Substitutions in an antibody against a bacterial sigma factor

Target, a bacterial sigma factor or part of one (residues unprefixed): MAGDAVAAVEHVFRQEKGRVLAGLMRRFGDLGLAEDVLQEACRKALELWPRTGIPDNPAAWLSSVARNAGLDRRCCT

Starting antibody Fv (heavy chain H:, light chain L:, each numbered sequentially): VH: QVQLKESGPGLVAPSQSLSITCTVSGFSLTSDYVNWVRQPPGKGLEWLGMIRSSGSTYYNSALKSRLSISKDNSKSQVFLKMNSLHTDDTARYYCARSILYIMDYWGQGTTLTVSS VL: DIQMTQSPASLSASVGETVTITCRASGNIRIYLAWYQQKQGKSPQLLVYYASRLADGVPSRFSGSGSGTQYSLKINSLQPEDFGSYYCQHIGSTPFTFGGGTKLEIK

Predicted complex (target, then binder):
Amino acid sequence: MAGDAVAAVEHVFRQEKGRVLAGLMRRFGDLGLAEDVLQEACRKALELWPRTGIPDNPAAWLSSVARNAGLDRRCCT
Amino acid sequence: QVQLKESGPGLVAPSQSLSITCTVSGFSLTSDYVNWVRQPPGKGLEWLGMIRSSGSTYYNSALKSRLSISKDNSKSQVFLKMNSLHTDDTARYYCARSILYIMDYWGQGTTLTVSS
Amino acid sequence: DIQMTQSPASLSASVGETVTITCRASGNIRIYLAWYQQKQGKSPQLLVYYASRLADGVPSRFSGSGSGTQYSLKINSLQPEDFGSYYCQHIGSTPFTFGGGTKLEIK
């Protein structure tokens, strides 16, 4: 697989976390939930990207996956 | 370079409260998480809780009623407080940084003895 | 909550031998397992994370494997500096539970 998926996820977490969390906070109004779903998205990336490759925009991918996880949690909790 | 250092009272009587400070350097408390772990003499590791960069906290459920974790981002300090101490709380207490829940840097630990 | 059962509790082996320590999770934890080494009187040090990825500076004679509920730490060609205690930890969700530990004695 191309690239080091762990390094890519760590980079986004350190460099883009504030921006991603701000978007999730605007959507959900709950910073704890926003952090939970970002962590879930990072874990999905760690499992998937070694097989599929790293997406062109890793931060956008993580934001989208986290938002969908947050919508699912509101549905099922 | 990442460093964490615990400081605490050393010896405390039963029923009193514990306060341990973790002073960190080489990373920001606004970006990384800090965990607390304890180890009774001759025994294994027990995860106590975590404070996230946002300030939100998670605790070991068995100890949740007695634990409080807080921080001061500007002083680079994380605080562990525990009420109603028992002799069973005698242990070495560690703080550890985590990124994506991997505890990659640990403090040296500080020993708490709870004794009558 | 996920419980981690680690075995053996203690292990004695000679320099140059290969040893394996195992960890069983009470539920599926996928890749979300870490291994730590703790030498007598010292803090734990990360060896392996995400089940199989070596931490920086860890010798290649250490390897982690497993998925689902069964995980192993293998030490090839055991060296004198490898004695101490080893712990697994679930890192996928809180609580981040540790295994009970394995004391490795050389000889």

All structures and binding outcomes here are predictions, with no affinity measurements behind them.

Problem: How does the starting design respond to valine in place of H:Ile99, in CDR-H3?

Solution: Predicted binding is stronger, and this mutant becomes the reference. Isoleucine lay against Phe13 and Arg14, whereas the shorter valine only grazes Gln39. The antibody shifts, bringing H:Tyr33 into a hydrogen bond with Asp36 and costing H:Ser53 and H:Ser54 theirs with Glu35. The benefit may come from this repositioning.

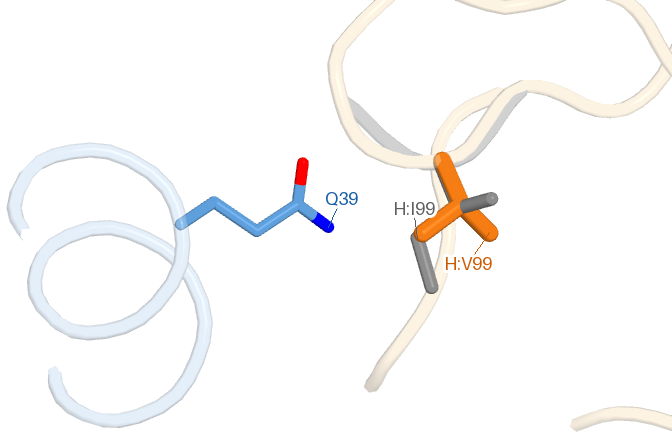
Valine in place of H:Ile99 near Gln39, with old side chains gray, new ones orange and target residues blue. These views use one predicted model apiece and draw its polar contacts as dashes; the description keeps to bonds found in a majority of the models.

Problem: What follows from phenylalanine in place of H:Tyr33 (CDR-H1), isoleucine in place of H:Tyr101 (CDR-H3) and glutamine in place of L:Arg30 (CDR-L1)?

Solution: The calculation strongly disfavors them, finding no reliable binding arrangement. Phenylalanine lacks the hydroxyl for bonding to Asp36, and isoleucine removes the ring lying against Arg43. Either loss might outweigh relieving the repulsion between L:Arg30 and Arg51.

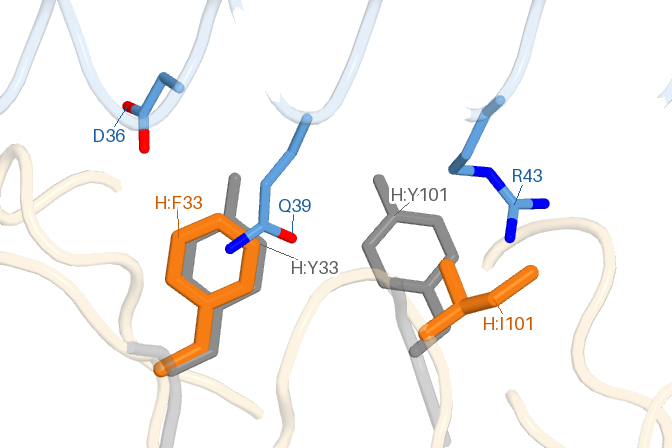
Phenylalanine at H:33 and isoleucine at H:101, with Asp36, Gln39 and Arg43.

Problem: Consider histidine in place of H:Arg52 (CDR-H2) with glutamate in place of L:Arg53 (CDR-L2). What happens?

Solution: Predicted binding is much weaker, and the complex is uncertain. H:Arg52 rested against Asp36, near the like-charged Arg73. L:Arg53 touched Val6 and formed a salt bridge with Glu10, which glutamate would repel. That reversal is a plausible cause, though it is not tested alone.

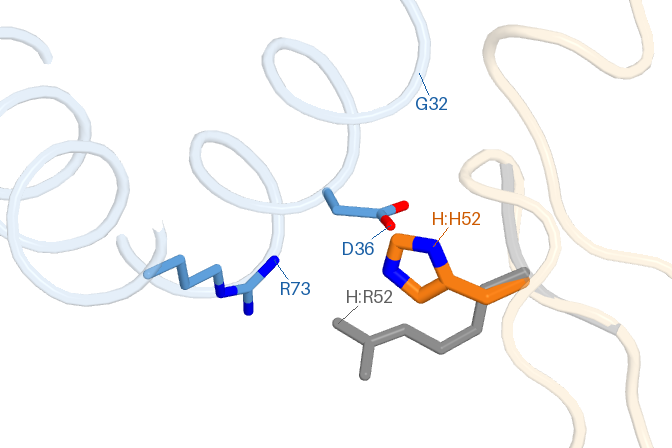
Histidine in place of H:Arg52, with Gly32, Asp36 and Arg73.

Problem: What does arginine in place of L:Tyr50, in CDR-L2, do?

Solution: It is heavily disfavored by the calculation, which cannot place the antibody with confidence. Tyrosine covered Val6 and Leu46, a hydrophobic patch that probably suits a broad ring better than a flexible, charged chain.

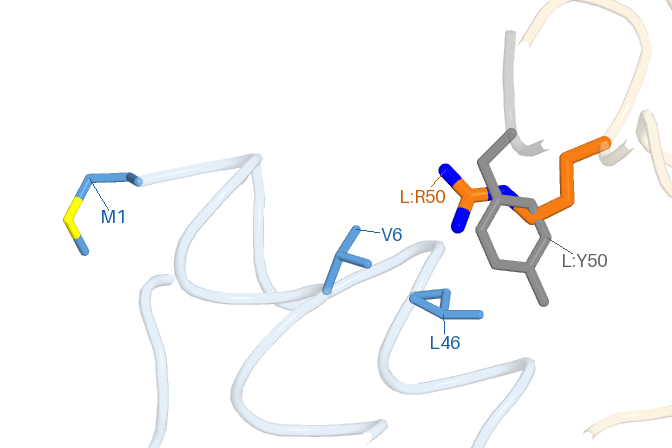
Arginine in place of L:Tyr50, with Met1, Val6 and Leu46.

Problem: How does CDR-H1 fare with threonine in place of H:Ser31 and proline in place of H:Tyr33?

Solution: Predicted binding is weaker. Proline makes no lasting contact where tyrosine engaged Asp36 and Gln39. The antibody moves, and the backbone at H:31 bonds to Lys17 instead of Gln39. H:Arg52 gains a salt bridge with Glu35, apparently too little compensation.

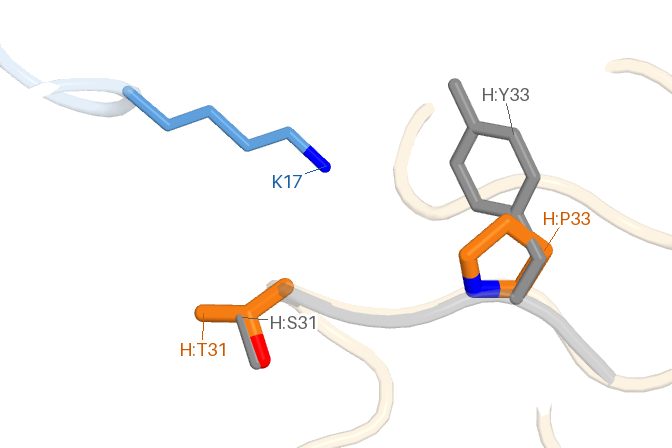
Threonine at H:31 and proline at H:33, with Lys17.

Problem: What comes of tryptophan in place of H:Tyr33, leucine in place of H:Arg52 and glutamine in place of H:Val99?

Solution: The calculation favors this mutant, and all three substitutions enter the reference. Tryptophan, whose ring NH can donate a hydrogen bond, keeps the bond to Asp36 and the contact with Gln39. Leucine still meets Asp36, without putting a positive charge near Arg73, and glutamine reaches Phe13. Backbone bonds from H:Leu100 and L:Ile91 to Arg43 are lost. No single substitution can be credited.

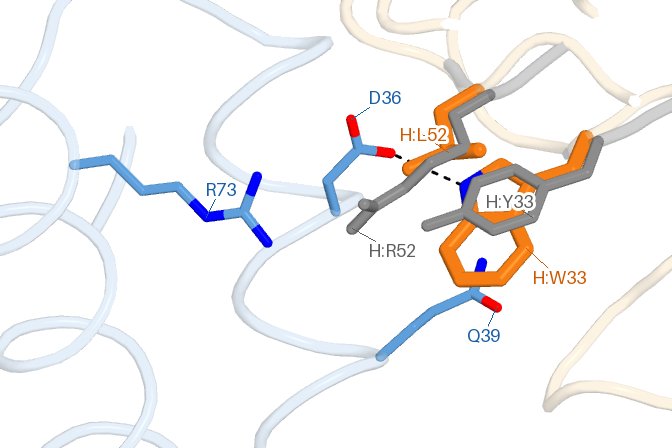
Tryptophan at H:33 and leucine at H:52, with Asp36, Gln39 and Arg73.

Problem: Take proline in place of H:Ser53 and glycine in place of H:Ser54 (both CDR-H2), plus asparagine in place of L:Tyr32 (CDR-L1). What results?

Solution: Predicted binding is far weaker, with no dependable docking. Both serines bonded to Asp36 through backbone and side chain. The hydroxyls are now gone, and proline also lacks a backbone NH. Asparagine is probably too small to span Arg43, Leu46 and Glu47 as tyrosine did.

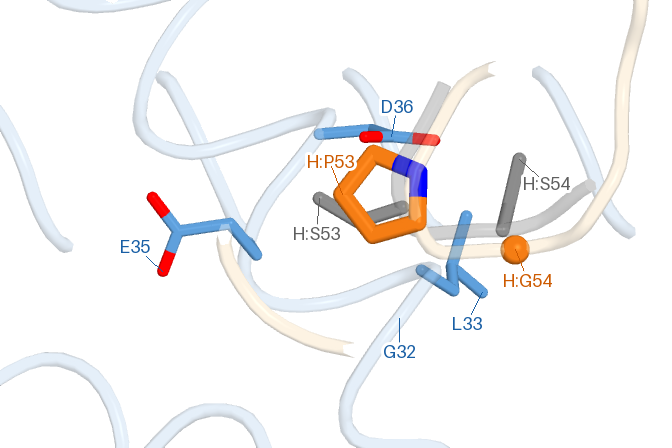
Proline at H:53 and glycine at H:54, with Gly32, Glu35 and Asp36.

Problem: What about serine in place of H:Trp33, with arginine in place of H:Leu52?

Solution: The pair is strongly disfavored by the calculation. Arginine forms salt bridges with Asp36 and Glu40 but again sits near Arg73. Serine loses tryptophan's hold on Asp36 and Gln39, and H:Gln99 leaves Phe13. Earlier references accommodated this arginine, so the missing ring is the likelier cause.

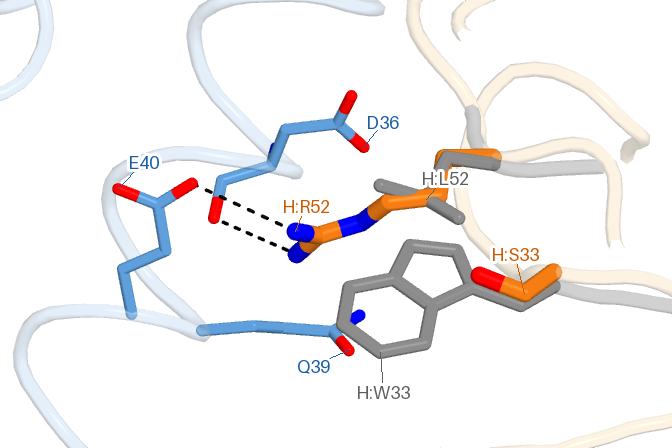
Serine at H:33 and arginine at H:52, with Asp36, Gln39 and Glu40.

Problem: What is the effect of valine in place of H:Ser53, phenylalanine in place of L:Ile31 (CDR-L1) and methionine in place of L:Arg53?

Solution: Predicted binding becomes much weaker, and no convincing complex emerges. Valine puts a branched, nonpolar group beside Glu35 and Asp36. Phenylalanine may crowd Leu46, which isoleucine touched, while methionine removes the charge from a side chain next to Val6. Their individual effects are unresolved.

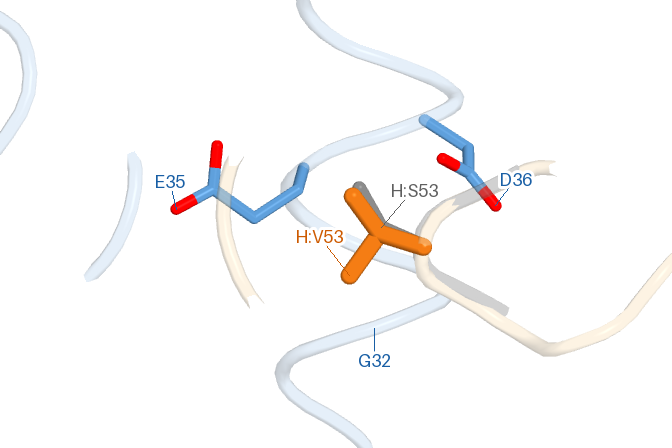
Valine in place of H:Ser53, with Gly32, Glu35 and Asp36.

Problem: How does aspartate in place of L:Tyr50 compare with the reference?

Solution: The calculation disfavors it sharply and leaves the antibody's position in doubt. Short, charged aspartate would be a poor cover for Val6 and Leu46, and nearby Glu10 may repel it.

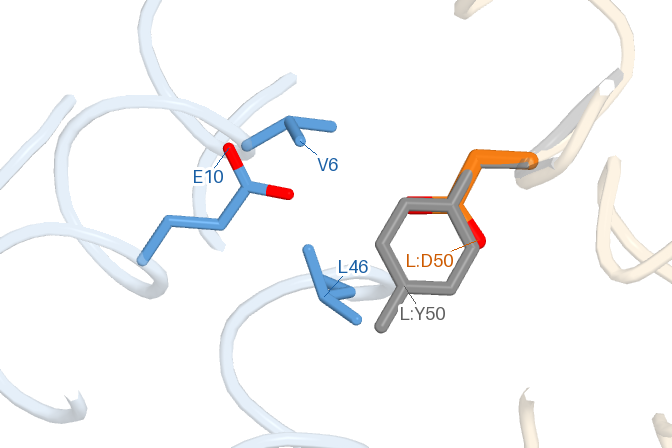
Aspartate in place of L:Tyr50, with Val6, Glu10 and Leu46.

Problem: What happens with aspartate in place of H:Ser53, arginine in place of L:Tyr32 and asparagine in place of L:Arg53?

Solution: Predicted binding is far weaker, without a trustworthy structure. Aspartate would face the acidic Glu35 and Asp36, arginine replaces a ring with a positive charge beside Arg43, and asparagine may fall short of Val6. Any of these could contribute.

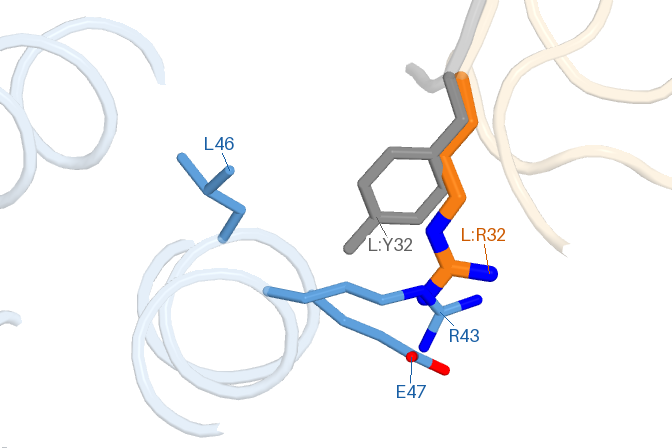
Arginine in place of L:Tyr32, with Arg43, Leu46 and Glu47.

Problem: And methionine in place of L:Tyr50?

Solution: This is strongly disfavored by the calculation, again with no reliable placement. Methionine is hydrophobic and uncharged, so charge alone cannot explain the results at this position. Val6 and Leu46 seem to need tyrosine's flat shape, although no other ring is tried.

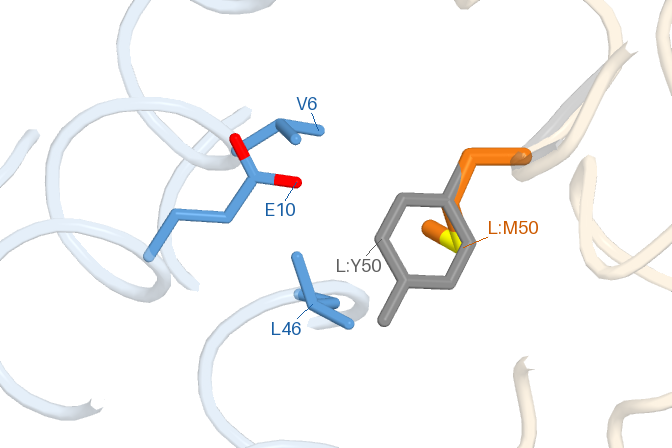
Methionine in place of L:Tyr50, with Val6, Glu10 and Leu46.

Problem: What does glutamate in place of H:Tyr101 do?

Solution: Predicted binding is much weaker, and the docking is uncertain. Glutamate could in principle pair with Arg43, but it removes the ring that lay against that residue and adds negative charge near Glu40. Together with the earlier mutant carrying isoleucine here, this suggests that the ring matters.

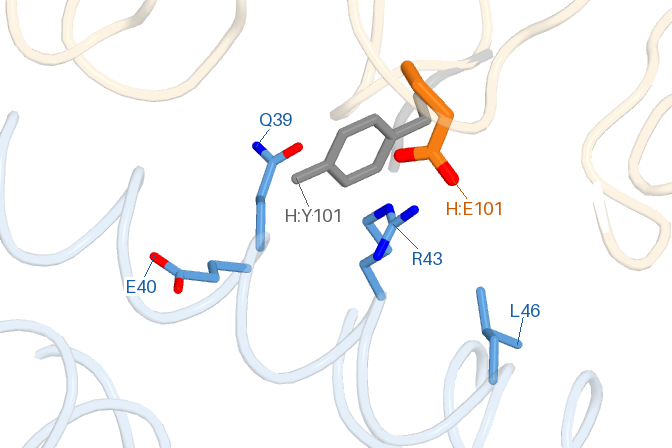
Glutamate in place of H:Tyr101, with Gln39, Glu40, Arg43 and Leu46.

Problem: How do arginine in place of H:Ser31 and phenylalanine in place of L:Tyr32 fare together?

Solution: Predicted binding is stronger, and both join the reference. Phenylalanine gives up tyrosine's hydrogen bonds to the target backbone but still lies across Arg43, Leu46 and Glu47, so the hydroxyl appears dispensable. Arginine keeps the backbone bond to Gln39. Elsewhere, H:Ser54 meets Gly32 and L:Arg53 regains its salt bridge with Glu10. These gains may explain the result, but neither substitution is tested alone.

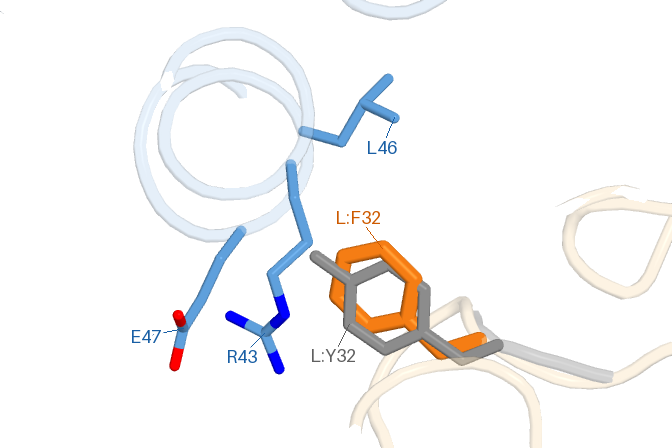
Phenylalanine in place of L:Tyr32, with Arg43, Leu46 and Glu47.

Problem: What changes with glycine in place of H:Ser53?

Solution: Predicted binding is about the same, and the reference stays. Glycine loses serine's contacts with Gly32 and Glu35 and its side-chain bond to Asp36, but keeps the backbone bond, which may be the more important one.

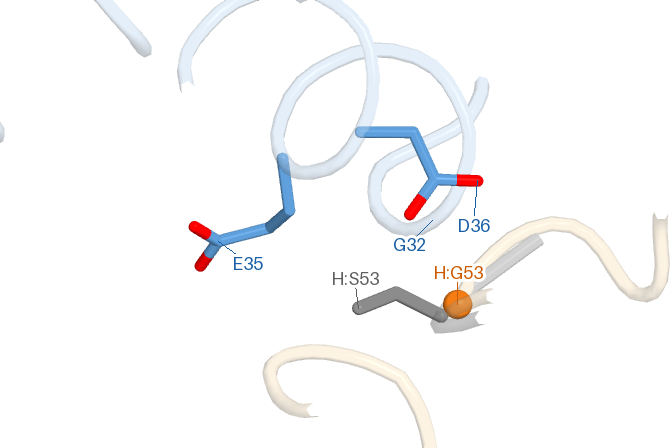
Glycine in place of H:Ser53, with Gly32, Glu35 and Asp36.

Problem: What about phenylalanine in place of H:Leu52?

Solution: The calculation shows no clear preference, so leucine remains. Both side chains rest against Asp36, and the larger ring finds no new partner, while H:Ser54 slips away from Gly32.

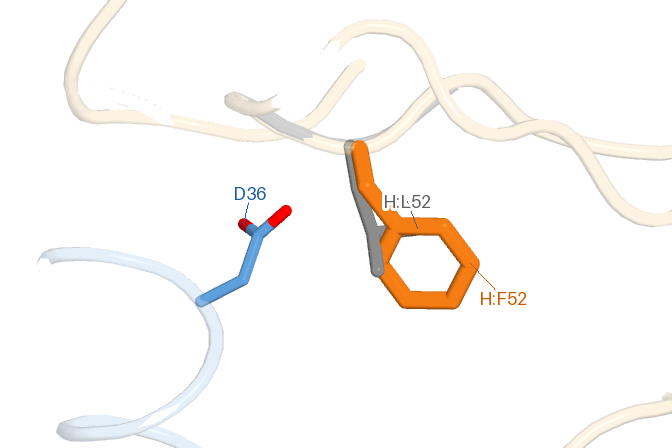
Phenylalanine in place of H:Leu52, with Asp36.

The best design overall carries H:Arg31, H:Trp33, H:Leu52, H:Gln99 and L:Phe32. Its predicted binding is far stronger than that of the starting antibody, and its interface is modelled with confidence.

Final sequence: VH: QVQLKESGPGLVAPSQSLSITCTVSGFSLTRDWVNWVRQPPGKGLEWLGMILSSGSTYYNSALKSRLSISKDNSKSQVFLKMNSLHTDDTARYYCARSQLYIMDYWGQGTTLTVSS VL: DIQMTQSPASLSASVGETVTITCRASGNIRIFLAWYQQKQGKSPQLLVYYASRLADGVPSRFSGSGSGTQYSLKINSLQPEDFGSYYCQHIGSTPFTFGGGTKLEIK

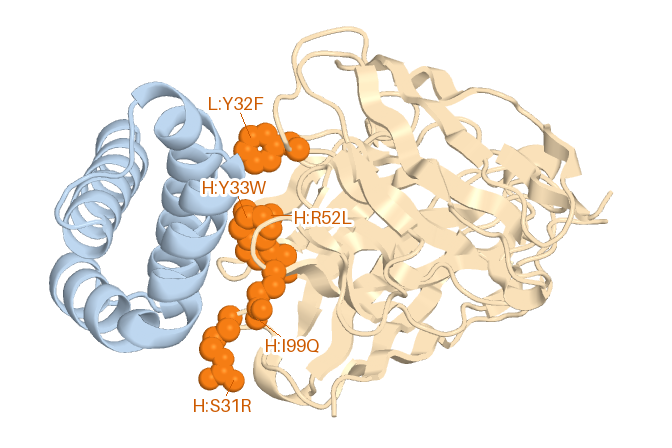
The final complex, with the target pale blue, the antibody pale orange and side chains differing from the start as orange spheres.

Against this helical surface, the predictions favor aromatic rings at key positions: tyrosine at L:50 over Val6 and Leu46, tyrosine at H:101 against Arg43, and phenylalanine or tyrosine at L:32 across Arg43, Leu46 and Glu47. At H:33 they favor a ring that can also hydrogen-bond to Asp36, such as tryptophan. The evidence is clearest for L:50 and H:101, where substitutions are tested alone.

Around Asp36, the preferred designs have leucine or phenylalanine at H:52, serine or glycine at H:53, and serine at H:54. They also place H:Gln99 and H:Leu100 against Phe13 and keep L:Arg53 opposite Glu10. The predictions argue against removing the key rings, even to offer a salt bridge, and, less certainly, against proline, branching or negative charge at H:53.